Target, a TonB C-terminal domain-containing protein from Oxalobacteraceae: MERTPPRTPAAIQLAANIDAYKSLAAQQIMAANGAYTFNGRLPPLLPAIVVLDLSVGPDGELKSVRVHRSRDSEASAAALAAVRRVQELFPPAAHLMHRHARTFDFSETFLFNEQYRFQLRTLSGPQ

Starting nanobody (VHH): QVQLQESGGGLVQAGGSLRLSCAASGTTVSDENMGWYRQAPGKEREFVATIYWIGLTQYADSVKGRFTISRDNAKNTVYLQMNSLKPEDTAVYYCAVADFGSPTWDYWGQGTQVTVSS

In silico complex, binder last:
């Protein structure tokens, strides 16, 4: 009788560093927002840019999201809604957290076109 | 009331460098989106670079790795450092500003000529 070995959750990979963490989180945001994004090159002038601050718990639970910098209230609302559409936990963060930290904090920048569709700065590549 | 004045253009050999300056008055460069465009004879004005109020920069593919946009907030001036210049970079270079939240470039400078010889 062969025993089934314990299964390692193959879908859960720990981010090696902060940049990798931000890339995984940005991919989750993009996946949740297919109708609200645009592909391809950024236009020469972006009509709106929104910086959000995110805080997650050790297991990736979103604890807070807030607007850090914006000059466009409609874009701000769209960026907040985009983060809140993520139904899954964000990546596990415990291994990146300083001792005694209750949250892992990071930022994301939303780059909006004229139709209020976005790209994320973390995924848009060198400009 | 907003005025933009470009300077630093000239004649340079291929492979050389120039730094363009855009001195602004009537606005604060760190609060606005600032850009560089260029126009060669018989061609449409072409995007070169943008620096956004949050400090994000953006470049046309034809200049990436060779040109750098920057600003000096104390001098209220935007710069375009142009390295490894090529004859195809020959153009009149224009500085532009967009009011924050504007989808369009609201004010333009008069331009400075850059000529790159073979």
């Amino acid at each position: 009788m062969e025993r089934t070995p314990p299964r390692t959750p193959a879908a859960i990979q720990l981010a090696a560093n902060i940049d990798a963490y931000k890339s995984l989180a940005a991919q989750q945001i993009m996946a949740a927002n297919g109708a609200y994004t645009f592909n391809g090159r950024l236009p020469p002038l972006l009509p709106a840019i929104v910086v959000l601050d995110l805080s997650v718990g050790p297991d990736g639970e979103l604890k807070s999201v807030r607007v850090h910098r914006s000059r466009d209230s409609e874009a701000s609302a769209a960026a907040l809604a985009a983060v809140r559409r993520v139904q899954e936990l964000f990546p596990p963060a415990a291994h990146l957290m300083h001792r005694h930290a209750r949250t892992f904090d990071f930022s994301e920048t939303f780059l909006f076109n004229e139709q209020y569709r976005f790209q994320l700065r973390t995924l848009s590549g060198p400009q | 009331q907003v005025q933009l004045q470009e300077s630093g253009g000239g004649l340079v050999q291929a492979g050389g460098s120039l730094r363009l300056s855009c001195a602004a008055s009537g606005t604060t460069v760190s609060d606005e989106n600032m850009g560089w465009y260029r126009q060669a004879p018989g061609k449409e004005r072409e995007f070169v670079a943008t620096i956004y109020w949050i400090g994000l920069t953006q470049y046309a593919d034809s200049v990436k790795g060779r040109f750098t946009i920057s600003r000096d907030n104390a001098k209220n001036t935007v710069y375009l450092q142009m390295n490894s210049l090529k004859p195809e970079d020959t153009a009149v270079y224009y500085c532009a500003v967009a009011d924050f939240g504007s989808p369009t470039w609201d004010y333009w400078g008069q331009g400075t000529q850059v000529t790159v010889s073979s």

The site comprised the target's R41–P47 loop, rich in proline and leucine, the adjoining I49, the polar R69–D72 stretch, and C-terminal residues including R121 and Q127. Numbering is sequential along each chain, with no antibody scheme applied. All structures and binding outcomes here were computed rather than measured.

When A98R was introduced into CDR3, the predicted verdict for binding was severe impairment. The binder's A98 had rested against target L45, and with arginine no reliable pose emerged. A long, charged side chain probably fitted poorly beside that leucine.

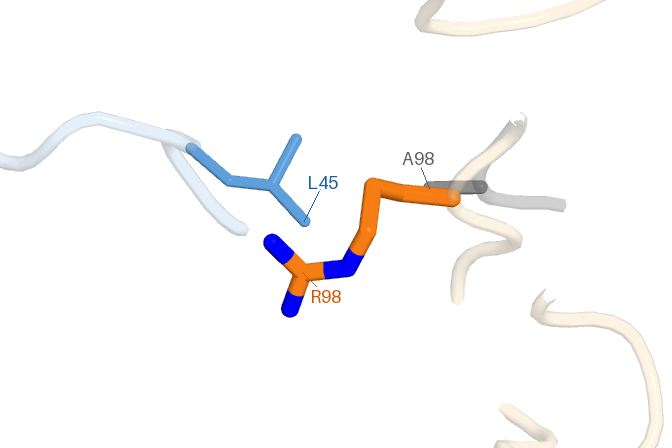
A98R overlaid on the earlier pose near target L45, with the old side chain gray, the new orange and target residues blue. The close-ups each come from a single predicted structure, whose polar contacts are dashed; the text follows the consensus of the predictions, so the two can differ.

W53F, in CDR2, made predicted binding much weaker. The tryptophan had lain along target R69, S70 and R71, whereas the phenylalanine design could not be placed with confidence. Aromatic character alone seemed insufficient, perhaps because the smaller ring covered less of this stretch.

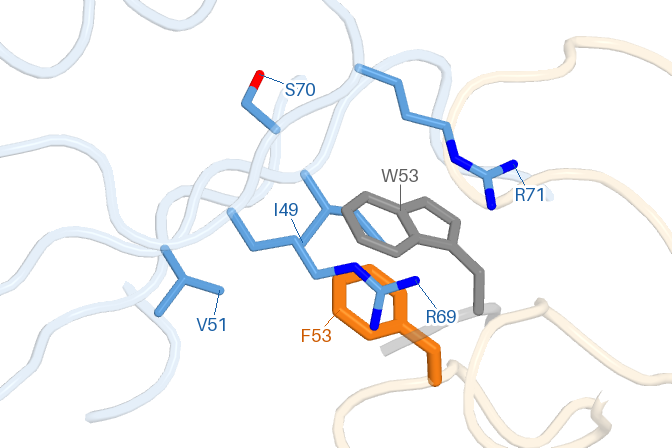
W53F beside target I49, V51 and R69–R71.

As for W53R, the nanobody ended up binding far worse in the prediction, with no dependable pose. Arginine removed the same broad ring and would have brought positive charge near target R69 and R71. Both replacements pointed to a need for tryptophan's large, flat surface.

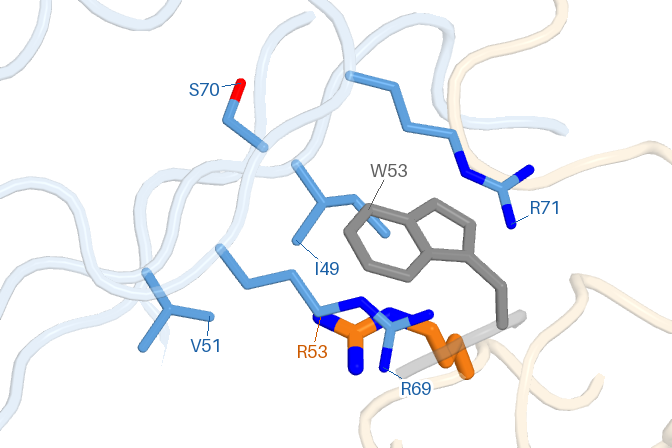
W53R beside target I49, V51 and R69–R71.

Versus the current lead, still the starting nanobody, Y52L in CDR2 was predicted to bind worse. Y52 had hydrogen-bonded to the backbone of target P44 and L46 while packing against L45, L46 and I49. Leucine retained only the L46 and I49 packing. Elsewhere, binder I54 gained a backbone hydrogen bond to target R121, but binder D31 lost its salt bridge to R71. Hydrophobic contact apparently replaced only part of tyrosine's role.

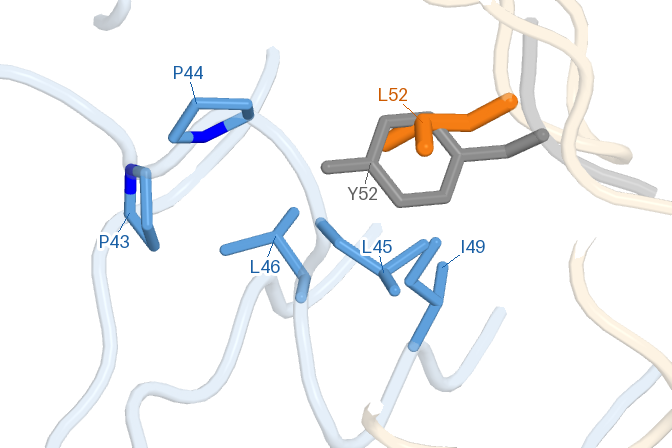
Y52L with target P43–L46 and I49.

The modelled grip of the design carrying T50V and Q58L, both in CDR2, loosened. T50 had hydrogen-bonded to the target backbone at P44, and Q58 at P43 while also touching Q127. The new pose was uncertain. Nonpolar side chains cannot make such bonds, a plausible cause, although neither substitution was isolated.

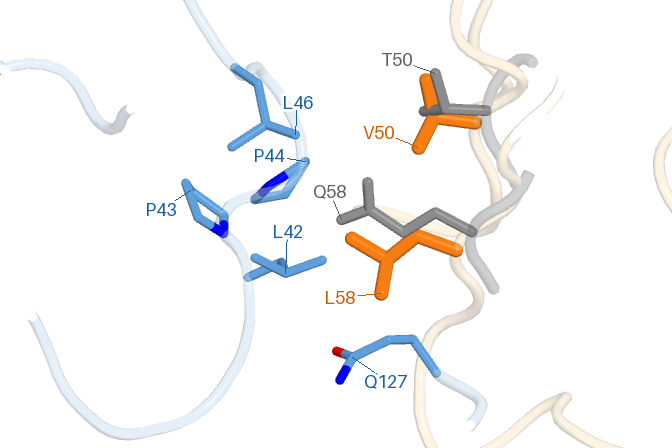
T50V and Q58L near target L42–P44, L46 and Q127.

With Y52R and Q58R in CDR2 and T104E in CDR3, the computed verdict was a large impairment. Y52 and Q58 had bonded to the target loop's backbone, while T104 only grazed target L45. No trustworthy pose remained to show which of the new charges mattered.

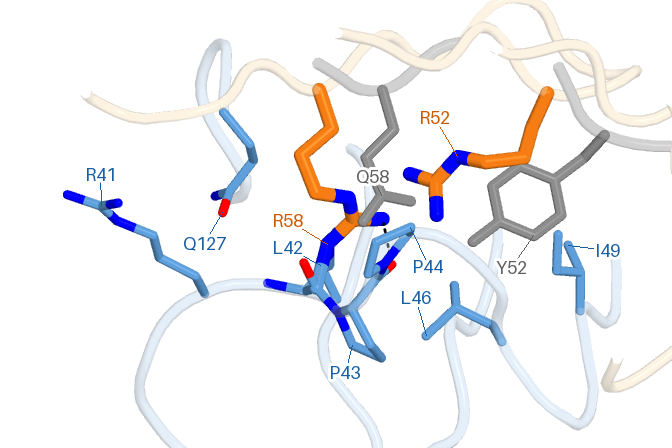
Y52R and Q58R among target R41–P44, L46, I49 and Q127.

F100Y, in CDR3, made predicted binding stronger, and this design became the current lead. Both rings packed against target R71. A hydroxyl may suit such polar surroundings, but no new contact explained the gain.

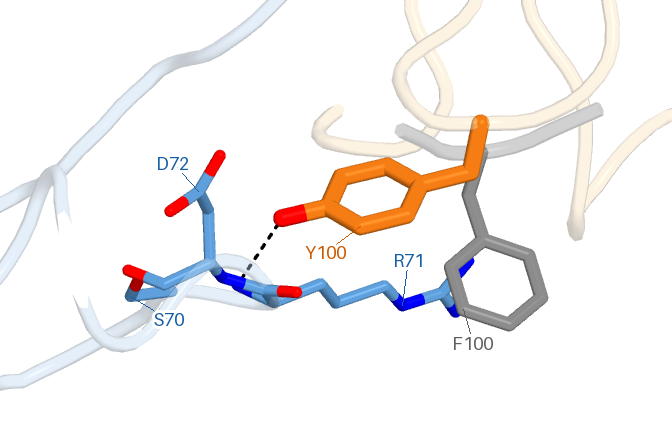
F100Y next to target S70, R71 and D72.

As for Y52F, the nanobody was expected to bind far worse than the current lead and had no credible pose. Removing the hydroxyl ruled out the side chain's hydrogen bonds to target P44 and L46, suggesting that they helped anchor the loop. The contacts did not explain why leucine had cost less.

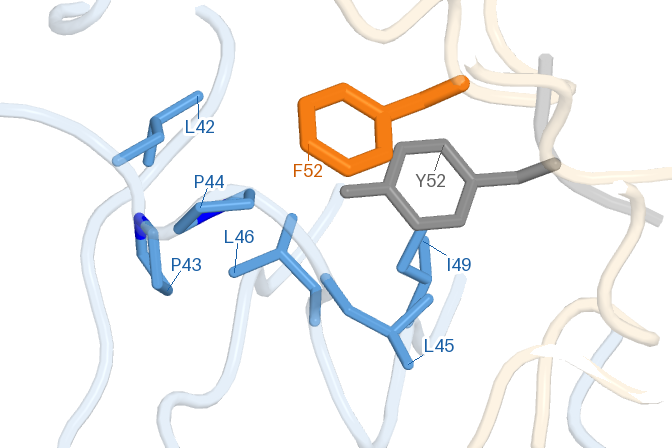
Y52F with target L42–L46 and I49.

Versus the current lead, Y52R alone bound worse in the prediction. Arginine hydrogen-bonded to the backbone of target P43 and P44 and still packed against L46 and I49, but no longer against L45. Binder T50 and Q58 lost their original hydrogen bonds, with Q58 switching to target L42, and binder N33 lost contact with L45. A different donor could thus reach the loop, but seemingly disturbed its neighbours.

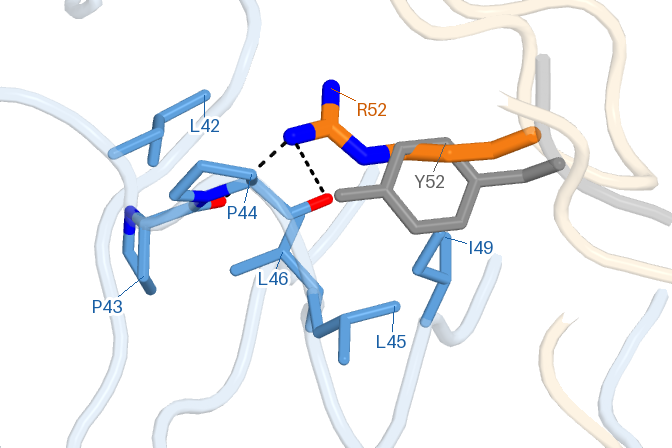
Y52R with target L42–L46 and I49.

The predicted grip of the T104E design loosened sharply. This CDR3 threonine had only brushed target L45, so its contacts did little to explain the loss of a reliable pose. Glutamate may have been unfavorable near the leucine or altered CDR3's shape, and it could have contributed to the earlier triple substitution's decline.

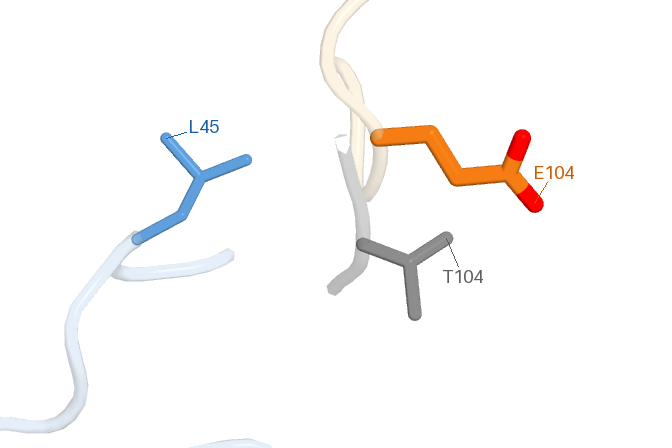
T104E near target L45.

When A98G, G101D and P103K entered CDR3 together, the predicted verdict was a major impairment. A98 had packed against target L45 and P103 against E114, while G101 scarcely reached P47. The design had no convincing pose. Lost packing, altered loop flexibility or the new charges could each have been responsible.

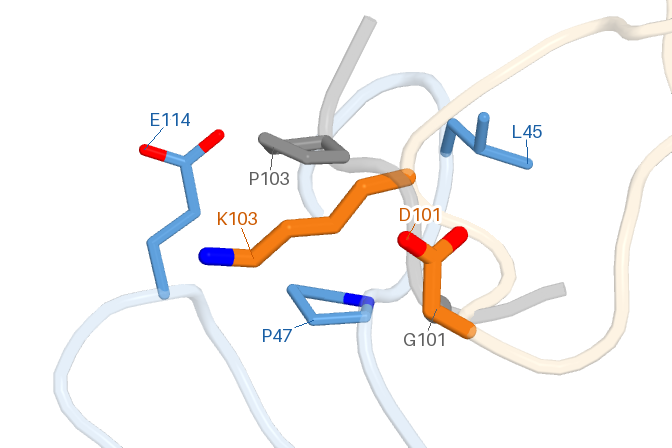
G101D and P103K with target L45, P47 and E114.

D31G in CDR1, with Y100R and P103K in CDR3, made computed binding stronger, and all three were carried forward. G31 kept the backbone hydrogen bond to target R71 but gave up the salt bridge. R100 made no persistent contact where tyrosine had packed against R71, and K103 lay against target P47 where proline had met E114. These contacts did not clearly explain the gain, though they showed that lysine at 103 could be accommodated.

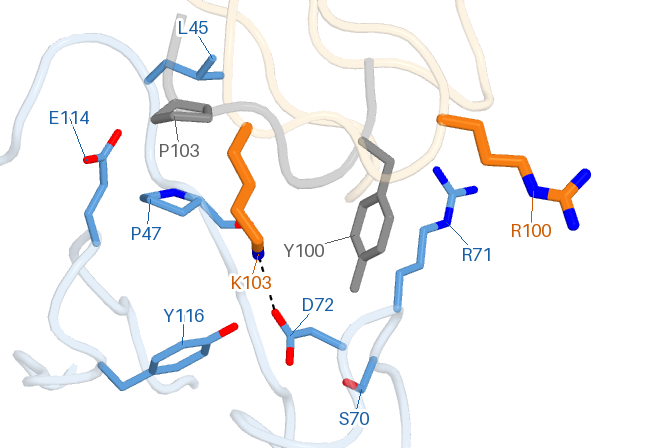
Y100R and P103K among target L45, P47, S70–D72, E114 and Y116.

As for I54W in CDR2, the nanobody ended up with far worse predicted binding than the new current lead. Isoleucine had fitted against target I49 and R69, and the tryptophan design could not be positioned reliably. The bulky ring probably lacked room there.

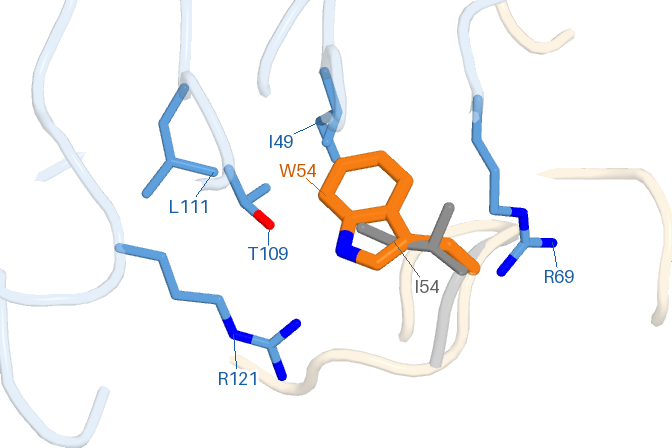
I54W overlaid on the earlier pose, with target I49, R69, T109, L111 and R121.

Versus the current lead, Y59N in CDR2 was predicted to bind about equally well and was not kept. Tyrosine's packing against target Q127 dwindled to a glancing touch. Meanwhile, framework D61 gained packing against target R41, and framework K64 a hydrogen bond to the backbone of P126. Either these compensated or the ring had contributed little.

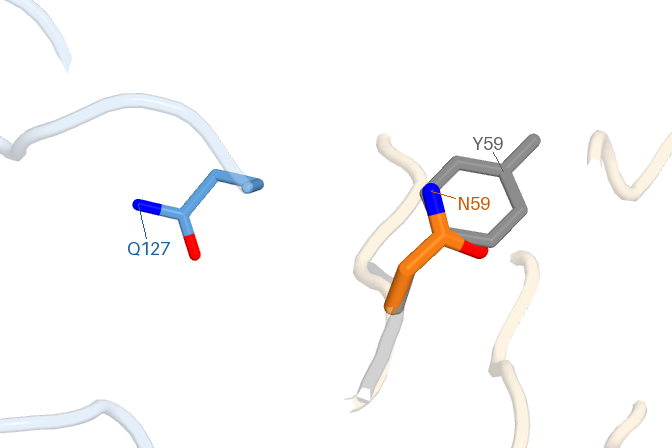
Y59N beside target Q127.

The modelled grip of the design combining G31K in CDR1 with L56K and Y59E in CDR2 loosened greatly, and its pose changed. Position 31 traded its backbone bond to target R71 for packing against Y36. Position 56 left target R121 for D72, E74 and Y116, forming a salt bridge with D72, and position 59 lost Q127. The new salt bridge belonged to a different arrangement and apparently did not offset the losses.

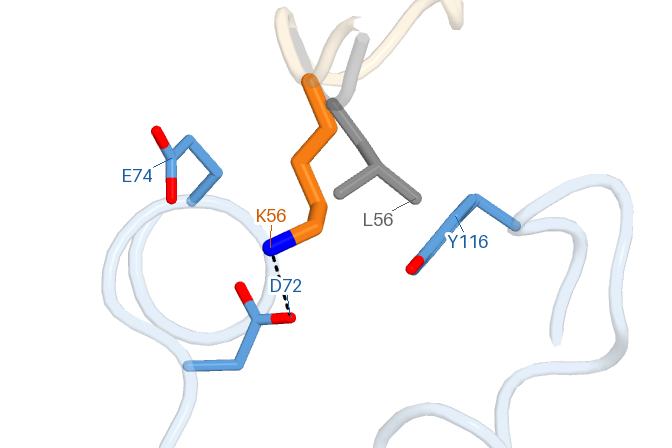
L56K with target D72, E74 and Y116, the old binder overlaid on the new pose.

When Q58N was introduced into CDR2, the predicted verdict was essentially no change, and the current lead stayed. The shorter amide kept the hydrogen bond to target P43's backbone and added one to L42, but lost packing against P44 and Q127. Binder Y52 shifted its bonding from target P44 and L46 to P43, and binder G31 lost its bond to R71. The network seemed able to rearrange while an amide and the tyrosine remained available.

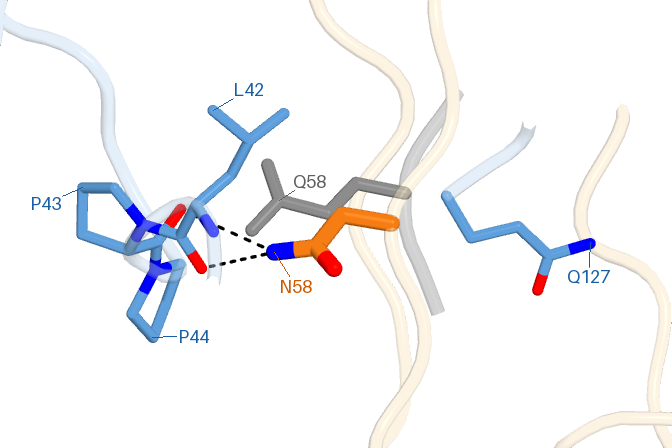
Q58N near target L42–P44 and Q127.

G31T in CDR1 and G101Q in CDR3 together made predicted binding stronger, and both were kept. Threonine preserved the backbone hydrogen bond to target R71, while position 101 had no lasting target contact before or after. Replacing glycines may have steadied the loops, but the contacts at these positions did not explain the gain.

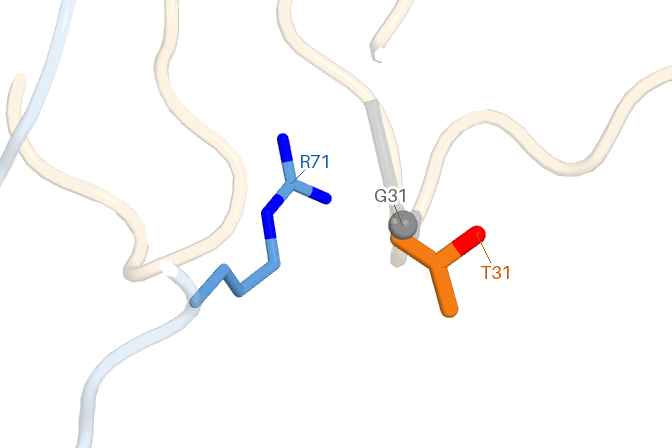
G31T beside target R71.

That design was the best overall, with a confident modelled interface and far better predicted binding than the start. It carried D31T, F100R, G101Q and P103K: QVQLQESGGGLVQAGGSLRLSCAASGTTVSTENMGWYRQAPGKEREFVATIYWIGLTQYADSVKGRFTISRDNAKNTVYLQMNSLKPEDTAVYYCAVADRQSKTWDYWGQGTQVTVSS

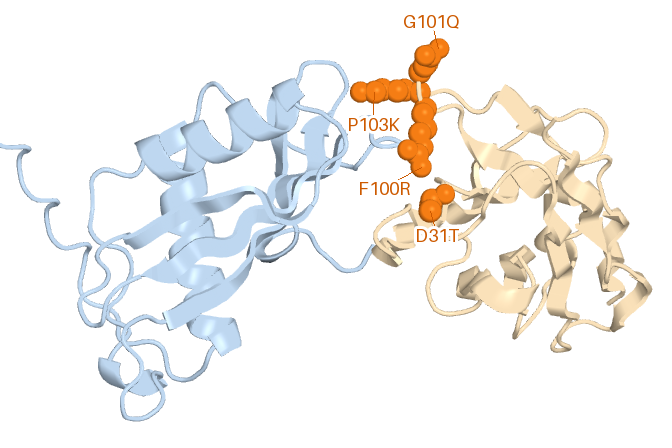
The final complex, with the target pale blue, the binder pale orange and side chains that differ from the start as orange spheres.

Against this target, the predictions favored an interface built on the binder's CDR2. It called for tyrosine at 52 to combine backbone hydrogen bonding with hydrophobic packing, tryptophan at 53 to cover target R69–R71, and a compact hydrophobe such as isoleucine at 54. Polar side chains at 50 and 58 suited the target loop's backbone, with either amide serving at 58. Binder N33, A98 and W105 lay around target L45.

There was more freedom at binder positions 31, 59, 100 and 103. In the best design, K103 hydrogen-bonded to target P47's backbone and formed a salt bridge with D72, while R100 packed against target R71 despite their like charges, though neither substitution was tested alone. The predictions disfavored replacing Y52 or W53, adding bulk at 54, making 50 and 58 nonpolar together, and placing arginine at 98 or glutamate at 104 beside the target's L45.